Reshaping a minibinder against a MarR family regulator

The target was a transcriptional regulator of the MarR family, from Clostridiaceae. Its binding site was largely helical, with hydrophobic side chains set among charged and polar ones.

Target sequence: MGKREKMQDAGENILGMTILMHSKFVNFHTISKTCEVPQSYVRVLFILKKFREMTMSEMAKIMVISKPNLTPVIDRLILDGYVERKPGPKDRRKLVISLTDAGRAYLEEVEQKVKGHTADKLESLSEEDLTDLKNASQKIIEIIRKLK

The binder was a 94-residue miniprotein that met this site with two helices.

Starting sequence: MSEKEAILEVLEAQAQEEMQISDELEERIHGLYSYAGDNFDKLSKKELNEFGVVIFALEGELEKYEERWEKTVRAFLATDRELEEELAAEEEEQ

The two are predicted to dock like this:
Amino acid sequence: MGKREKMQDAGENILGMTILMHSKFVNFHTISKTCEVPQSYVRVLFILKKFREMTMSEMAKIMVISKPNLTPVIDRLILDGYVERKPGPKDRRKLVISLTDAGRAYLEEVEQKVKGHTADKLESLSEEDLTDLKNASQKIIEIIRKLK
Amino acid sequence: MSEKEAILEVLEAQAQEEMQISDELEERIHGLYSYAGDNFDKLSKKELNEFGVVIFALEGELEKYEERWEKTVRAFLATDRELEEELAAEEEEQ
């Protein structure tokens, strides 16, 4: 088997692995079901993490969401202790919303749940399969680390 | 209407469009991964490769739109703060 054929075979296997691993270990519904909250709840937290603070008007304009639909989300986030509302630094008549330290910590937990529940999925495997998986993945890691 | 108010309207519409496109791309990418994974045993190697090509292209487009959206939102916030400063200065002069 020539080098080109070996590259094609390895590439096909890597793609198949990627599809299966994404399908088995990554699930958009995991965040919603695990946290039992609307997607807008998590989206507000990500926006505030990225941009620090903004007014309710700015948030509503940036998000495809009306103020009446945004208000309950913000009120719940404030009640949960993840977001605070305070007078703006330049115009104290305007209220800005921002993350609390608890909100930052919560968002980090959410992000880790998306990345890190691999071990929970492995419970259905036999000890023989776990041993084989360990040995095969170690070999794959050793080879992949040689890529530039 | 000031030049900044007109700019804000454009940036608002652009940020909304970029976020909508990003959401649609994420949903499409997830759907393709889920379909190919659920049907993995039924799909040929050629068919799986075709899924991979489309998925990787969409992931590239998603990254571009997320970067554009971030830049658009930062420009919106900066322009909105500049307008706020101008209005406050005018009130002090009155």

All structures and binding effects here are a prediction model's best guesses, and none was measured.

At the start, binder helix 1 ran from target Lys61 and Val64, past Arg43, to Gly16, Ile19 and Leu20. Helix 2 covered target Ile47, Phe51, Met54 and Ile62, along with the charged Lys50 and Glu58. In each round, a script made substitutions in the current lead, initially the starting design, and the variant was compared with that lead.

Round 1. His30→Tyr, Tyr33→Ser and Leu77→Asn together scored far below the starting design. Leu77, on helix 2, had rested against target Phe51, Met54 and Glu58, whereas the polar asparagine found no stable partner. On helix 1, the small Ser33 kept target His22 but lost Ile19, and Tyr30 traded packing against target Phe28 for glancing contacts nearby. Lost hydrophobic packing was a likely cause, though no single substitution could be blamed.

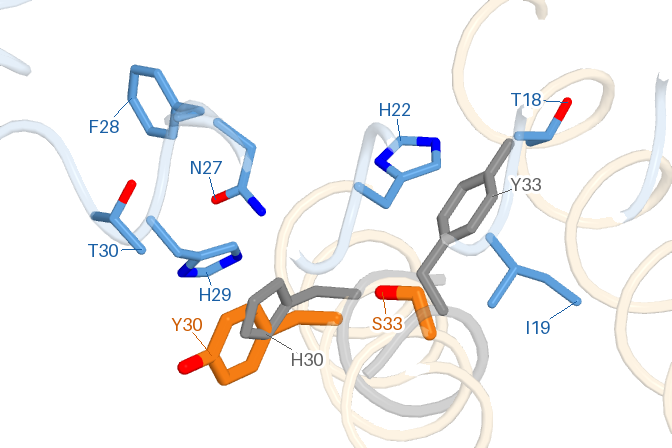
Tyr33→Ser and His30→Tyr near target Ile19, His22 and Phe28, with old side chains gray, new ones orange and target residues blue. Throughout, dashed lines are the polar contacts of just the one model drawn; the text goes by what most predictions agree on, which may be fewer bonds.

Round 2. Phe40→Tyr and Phe76→Pro were predicted to impair binding severely. Binder Phe40 had lain against target Gly16 and Leu20, and binder Phe76 against target Glu58, Lys61 and Ile62. The variant could not be placed reliably, so its contacts were unknown. Proline lacks a backbone amide hydrogen and may have disrupted helix 2, besides removing an aromatic ring.

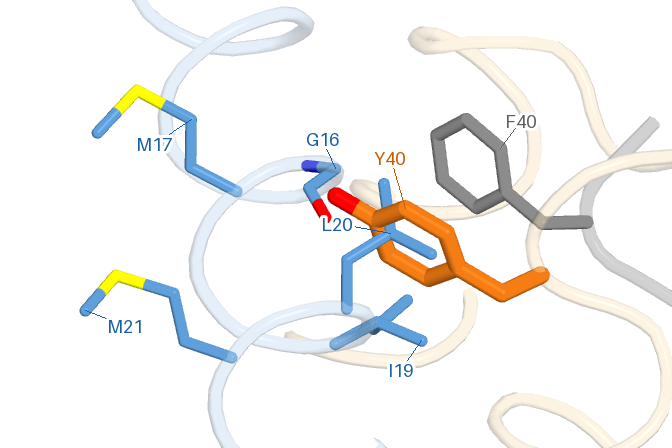
Phe40→Tyr, overlaid on the lead's pose, near target Gly16, Ile19 and Leu20.

Round 3. With Glu12→His and Phe40→Leu, predicted affinity decreased. Leu40 preserved the contacts with target Gly16 and Leu20, while His12 hydrogen-bonded to the backbone of target Lys61. Elsewhere, binder Gln16 lost its bond to that backbone, and binder Met19 and Trp69 left target Arg43 and Ile47, respectively. Removing an acid beside a lysine may have contributed.

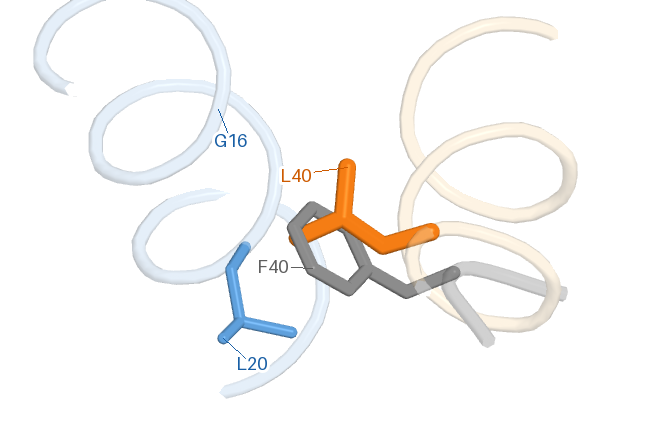
Phe40→Leu beside target Gly16 and Leu20.

Round 4. Arg74→Tyr and Glu91→Asp scored level with the current lead and were not kept. Like the arginine, Tyr74 hydrogen-bonded to the backbone of target Lys50 and leaned against target Phe51. The shorter Asp91 lost a salt bridge to target Arg93, suggesting that this pairing near the binder's end mattered little.

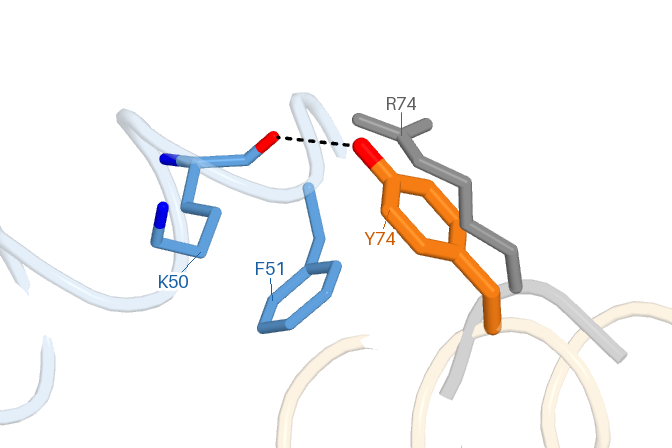
Arg74→Tyr beside target Lys50 and Phe51.

Round 5. Gln16→Arg and Gly37→Ala, both on helix 1, left predicted affinity about the same, so the lead stood. Gln16 had hydrogen-bonded to the backbone of target Lys61, and the longer arginine also reached the backbone of target Ala60 and Met63. Ala37, like glycine, only brushed the target. The extra bonds may merely have replaced bonds to water.

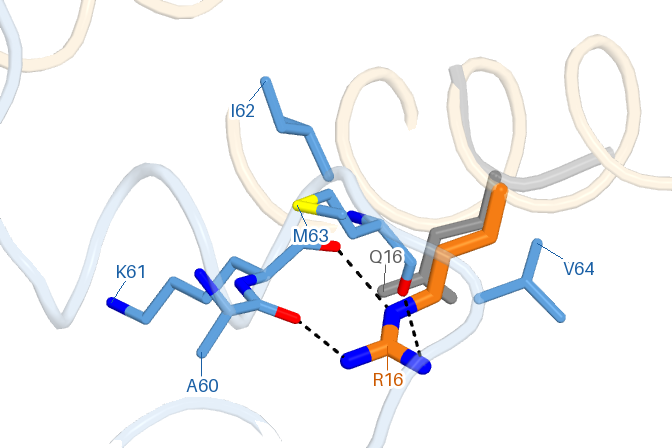
Gln16→Arg alongside target Ala60 through Val64.

Round 6. Asp38→Asn, Phe40→Leu and Glu85→Asp made no appreciable difference in silico and were set aside. Asn38 still only grazed target Ser23. Leu40 held target Leu20 but lost Gly16, while Asp85 formed a salt bridge with target Lys90 and binder Leu48 reached target Leu15. Small gains and losses may have cancelled.

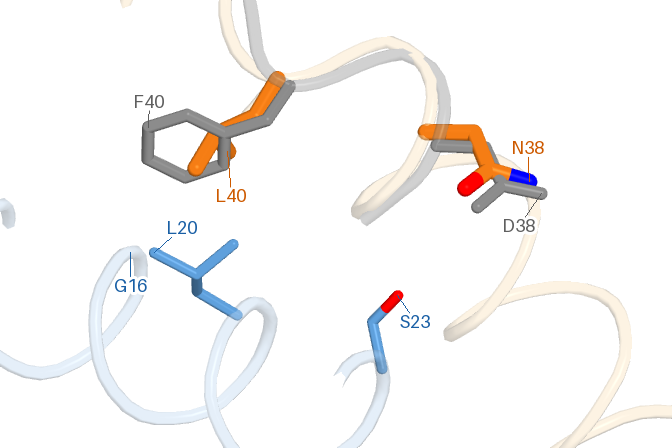
Phe40→Leu and Asp38→Asn near target Gly16, Leu20 and Ser23.

Round 7. The binder carrying Phe51→Tyr and Asp80→Asn outperformed the current lead in silico and replaced it. On helix 2, Asp80 had held a negative charge close to target Glu58. Asparagine, similar in size but neutral, hydrogen-bonded to that glutamate instead. Binder position 51 had no lasting target contact before or after, so relief of repulsion was the likelier explanation, although neither substitution was tested alone.

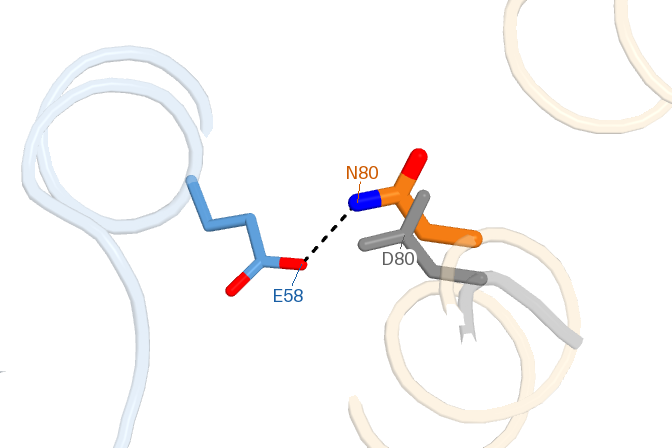
Asp80→Asn beside target Glu58.

Round 8. Met19→Trp and Gly52→Trp were together expected neither to help nor to hurt, and were dropped. Binder position 19 moved its contact from target Met63 to Arg43 and Ile47. Trp52 spread over target Leu15, Thr18 and Ile19, where glycine had scarcely reached Leu15. The contacts did not explain why this added packing brought no benefit.

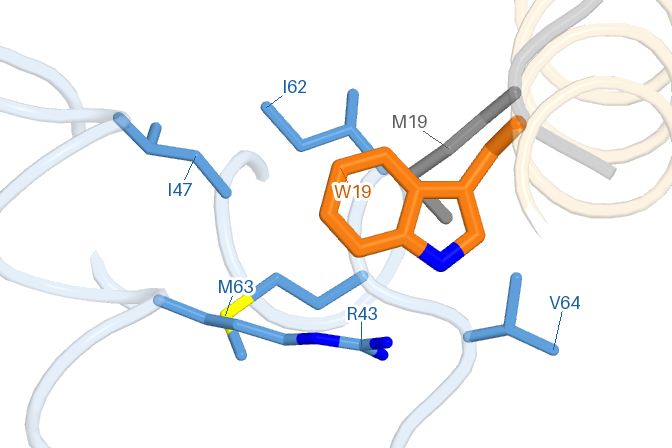
Met19→Trp among target Arg43, Ile47 and Met63.

Round 9. Predicted affinity decreased sharply with Glu70→Asn, Phe76→Asp and Glu84→Gln. The binder settled into a different pose. Glu70 had formed a salt bridge with target Lys50 and touched target Phe51, but Asn70 lay against target Pro72, and neither Asp76 nor Gln84 held a partner. Losing the bridge while placing an acid near target Glu58 plausibly dislodged helix 2.

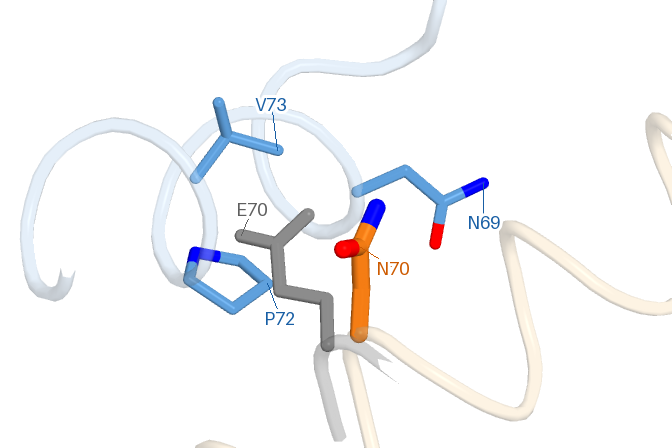
Glu70→Asn near target Asn69, Pro72 and Val73, with the earlier binder overlaid on the variant's pose.

Round 10. Arg74→Lys, Glu84→Asp and Glu91→Lys scored on a par with the current lead, which stayed. Lys74 remained against target Phe51 but lost the backbone bond to target Lys50. Asp84 formed a salt bridge with target Lys94 and no longer crowded target Glu58, whereas Lys91 turned the bridge to target Arg93 into a like-charge pairing. These effects were probably small or offsetting.

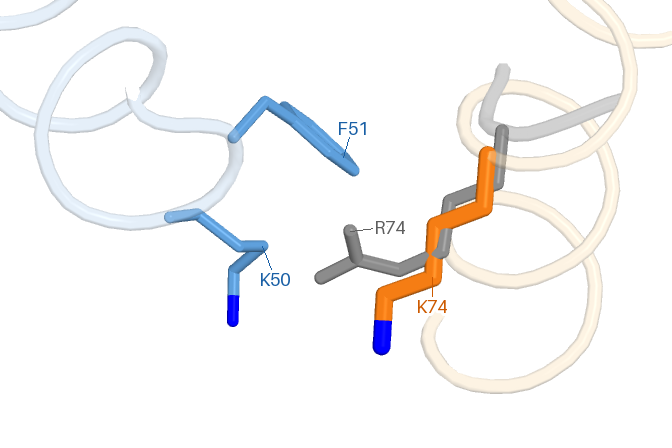
Arg74→Lys beside target Lys50 and Phe51.

Round 11. Ala15→Leu, His30→Phe and Tyr33→Leu were predicted to improve binding, and all were carried forward. On helix 1, Leu15 came within grazing distance of target Lys61, Ile62 and Val64. Phe30 lay against target His29 rather than Phe28, and Leu33 kept target His22 while releasing Thr18 and Ile19. Binder Glu12 gained a salt bridge to target Lys61, and binder Phe76 and Leu77 reached target Lys61 and Ile62, respectively, although backbone hydrogen bonds were lost. A more hydrophobic face may have seated the binder better, but the credit could not be divided.

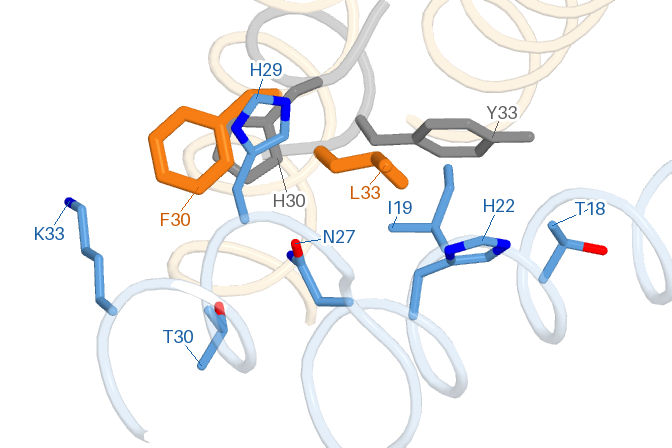
Tyr33→Leu and His30→Phe near target Ile19, His22, Asn27 and His29.

Round 12. The combination of Glu12→Arg, Tyr51→Val and Glu70→Arg underperformed badly in silico. The binder's glutamates had formed salt bridges with target Lys61 and Lys50, respectively. The arginines still touched those lysines, but the bridges were gone, and Arg70 brought a positive charge close to target Lys50. Val51 gave up only a faint contact with target Ile19, so charge reversal was the probable cause.

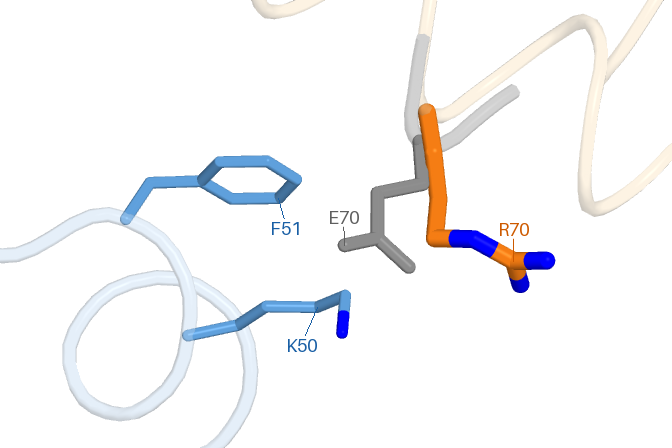
Glu70→Arg beside target Lys50 and Phe51.

Round 13. Lys45→Arg, Leu77→Asp and Glu91→Asp were expected to hurt greatly. No dependable pose emerged. In the lead, binder Lys45 had paired with target Glu12, Glu91 had hardly reached the target, and Leu77 had nestled among target Phe51, Glu58 and Ile62. Aspartate would suit neither the hydrophobic residues nor the acid there. As in round 1, a polar residue at binder position 77 accompanied a large loss, though again among other changes.

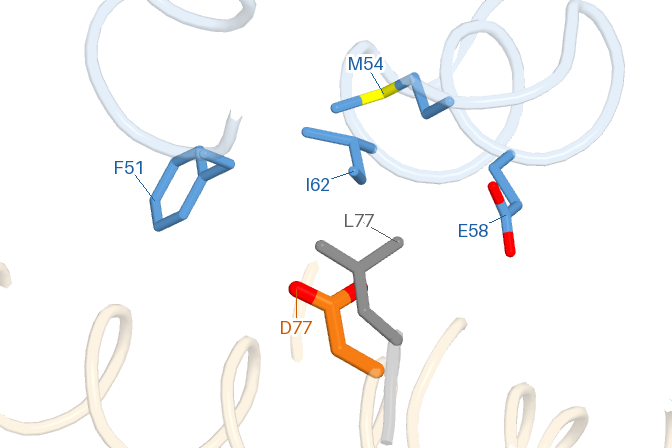
Leu77→Asp, overlaid on the lead's pose, near target Phe51, Met54, Glu58 and Ile62.

Round 14. With Ala6→Lys and Leu48→Lys, predicted affinity held steady, and neither was adopted. Binder position 6 stayed out of contact, and Lys48 skimmed target Ile19 much as leucine had. Neither lysine found a charged partner on the target, which may explain the flat result.

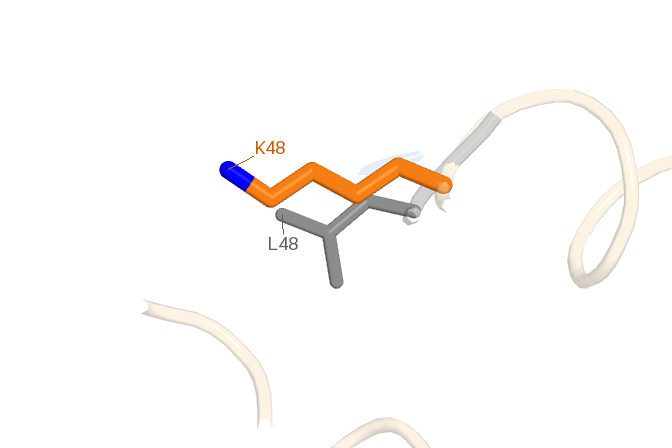
Leu48→Lys, with no target residue near enough to draw.

Round 15. Glu26→Asp, Phe40→Leu and Asn49→Arg roughly matched the current lead in silico and did not displace it. Asp26 remained at the fringe, Leu40 retained target Gly16 and Leu20, and Arg49 turned a simple contact with target Glu12 into a salt bridge. Leucine at binder position 40 had now been tolerated twice, pointing to Glu12→His as the likelier problem in round 3.

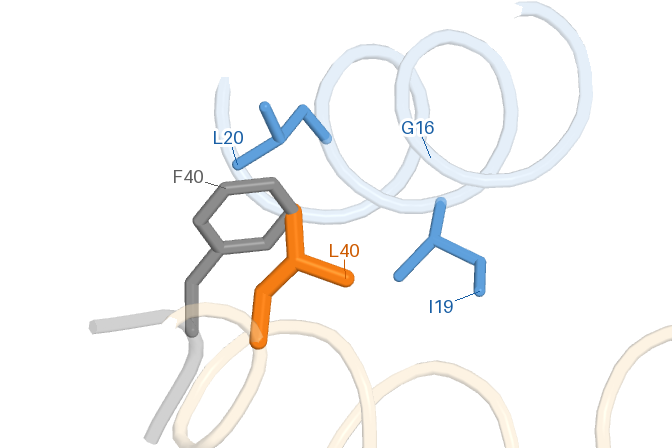
Phe40→Leu near target Gly16, Ile19 and Leu20.

Round 16. Predicted affinity increased with Phe40→Thr, Leu48→Lys and Gly52→Leu, giving a new lead. The smaller Thr40 still met target Gly16 and Leu20. Lys48 now lay along target Leu15, Gly16 and Ile19 and formed a salt bridge with target Glu12. Leu52 covered target Leu15, Thr18 and Ile19, and binder Glu59 gained a hydrogen bond to target His22. Lys48 had brought no gain in round 14, nor had Trp52 in round 8, so the substitutions may have cooperated, perhaps with threonine making room for helix 2 to approach.

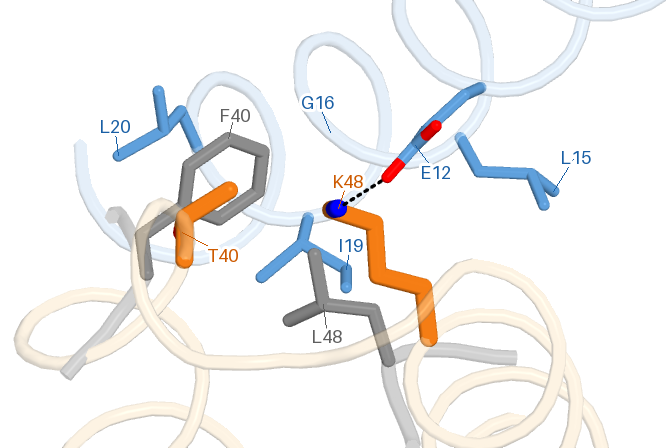
Phe40→Thr and Leu48→Lys near target Glu12, Leu15, Gly16, Ile19 and Leu20.

The design from round 16 was the best overall, scoring far above the start with a confidently predicted interface. It combined Phe51→Tyr and Asp80→Asn from round 7; Ala15→Leu, His30→Phe and Tyr33→Leu from round 11; and Phe40→Thr, Leu48→Lys and Gly52→Leu.

Final sequence: MSEKEAILEVLEAQLQEEMQISDELEERIFGLLSYAGDNTDKLSKKEKNEYLVVIFALEGELEKYEERWEKTVRAFLATNRELEEELAAEEEEQ

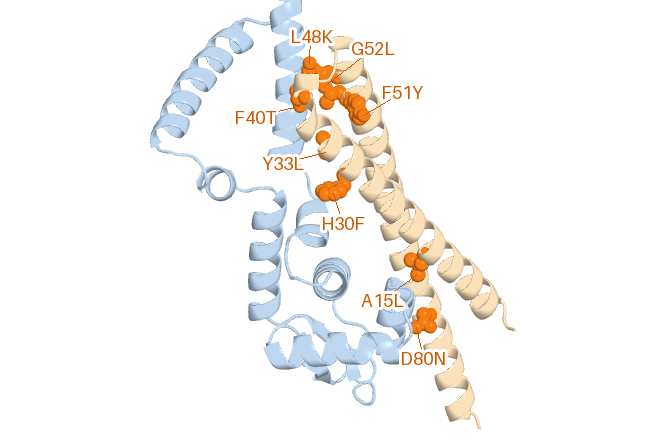
The final complex, with the target pale blue, the binder pale orange and side chains that differ from the start as orange spheres.

The predictions favored a hydrophobic core on helix 2, with binder Trp69, Val73, Phe76 and Leu77 covering the patch around target Ile47, Phe51 and Ile62. At the patch from target Leu15 to Leu20, they favored a combination on the binder: compact Thr40, long, positively charged Lys48 and aliphatic Leu52. Nonpolar residues at binder positions 15, 30 and 33 were likewise favored as a group.

Around these patches, the preferred designs complemented the target's charges. Binder acids at 12, 23 and 70 faced target Lys61, Arg43 and Lys50, respectively, and a neutral amide at binder position 80 faced target Glu58. Binder positions 23, 69 and 73 were never varied, so their roles rested on modelled contacts alone, while 16, 74 and 91 tolerated change. Extra contacts did not reliably raise predicted affinity. The changes to avoid, each seen only alongside others, were polar residues at binder position 77, proline or an acid at 76, and positive charges facing target Lys50 and Lys61.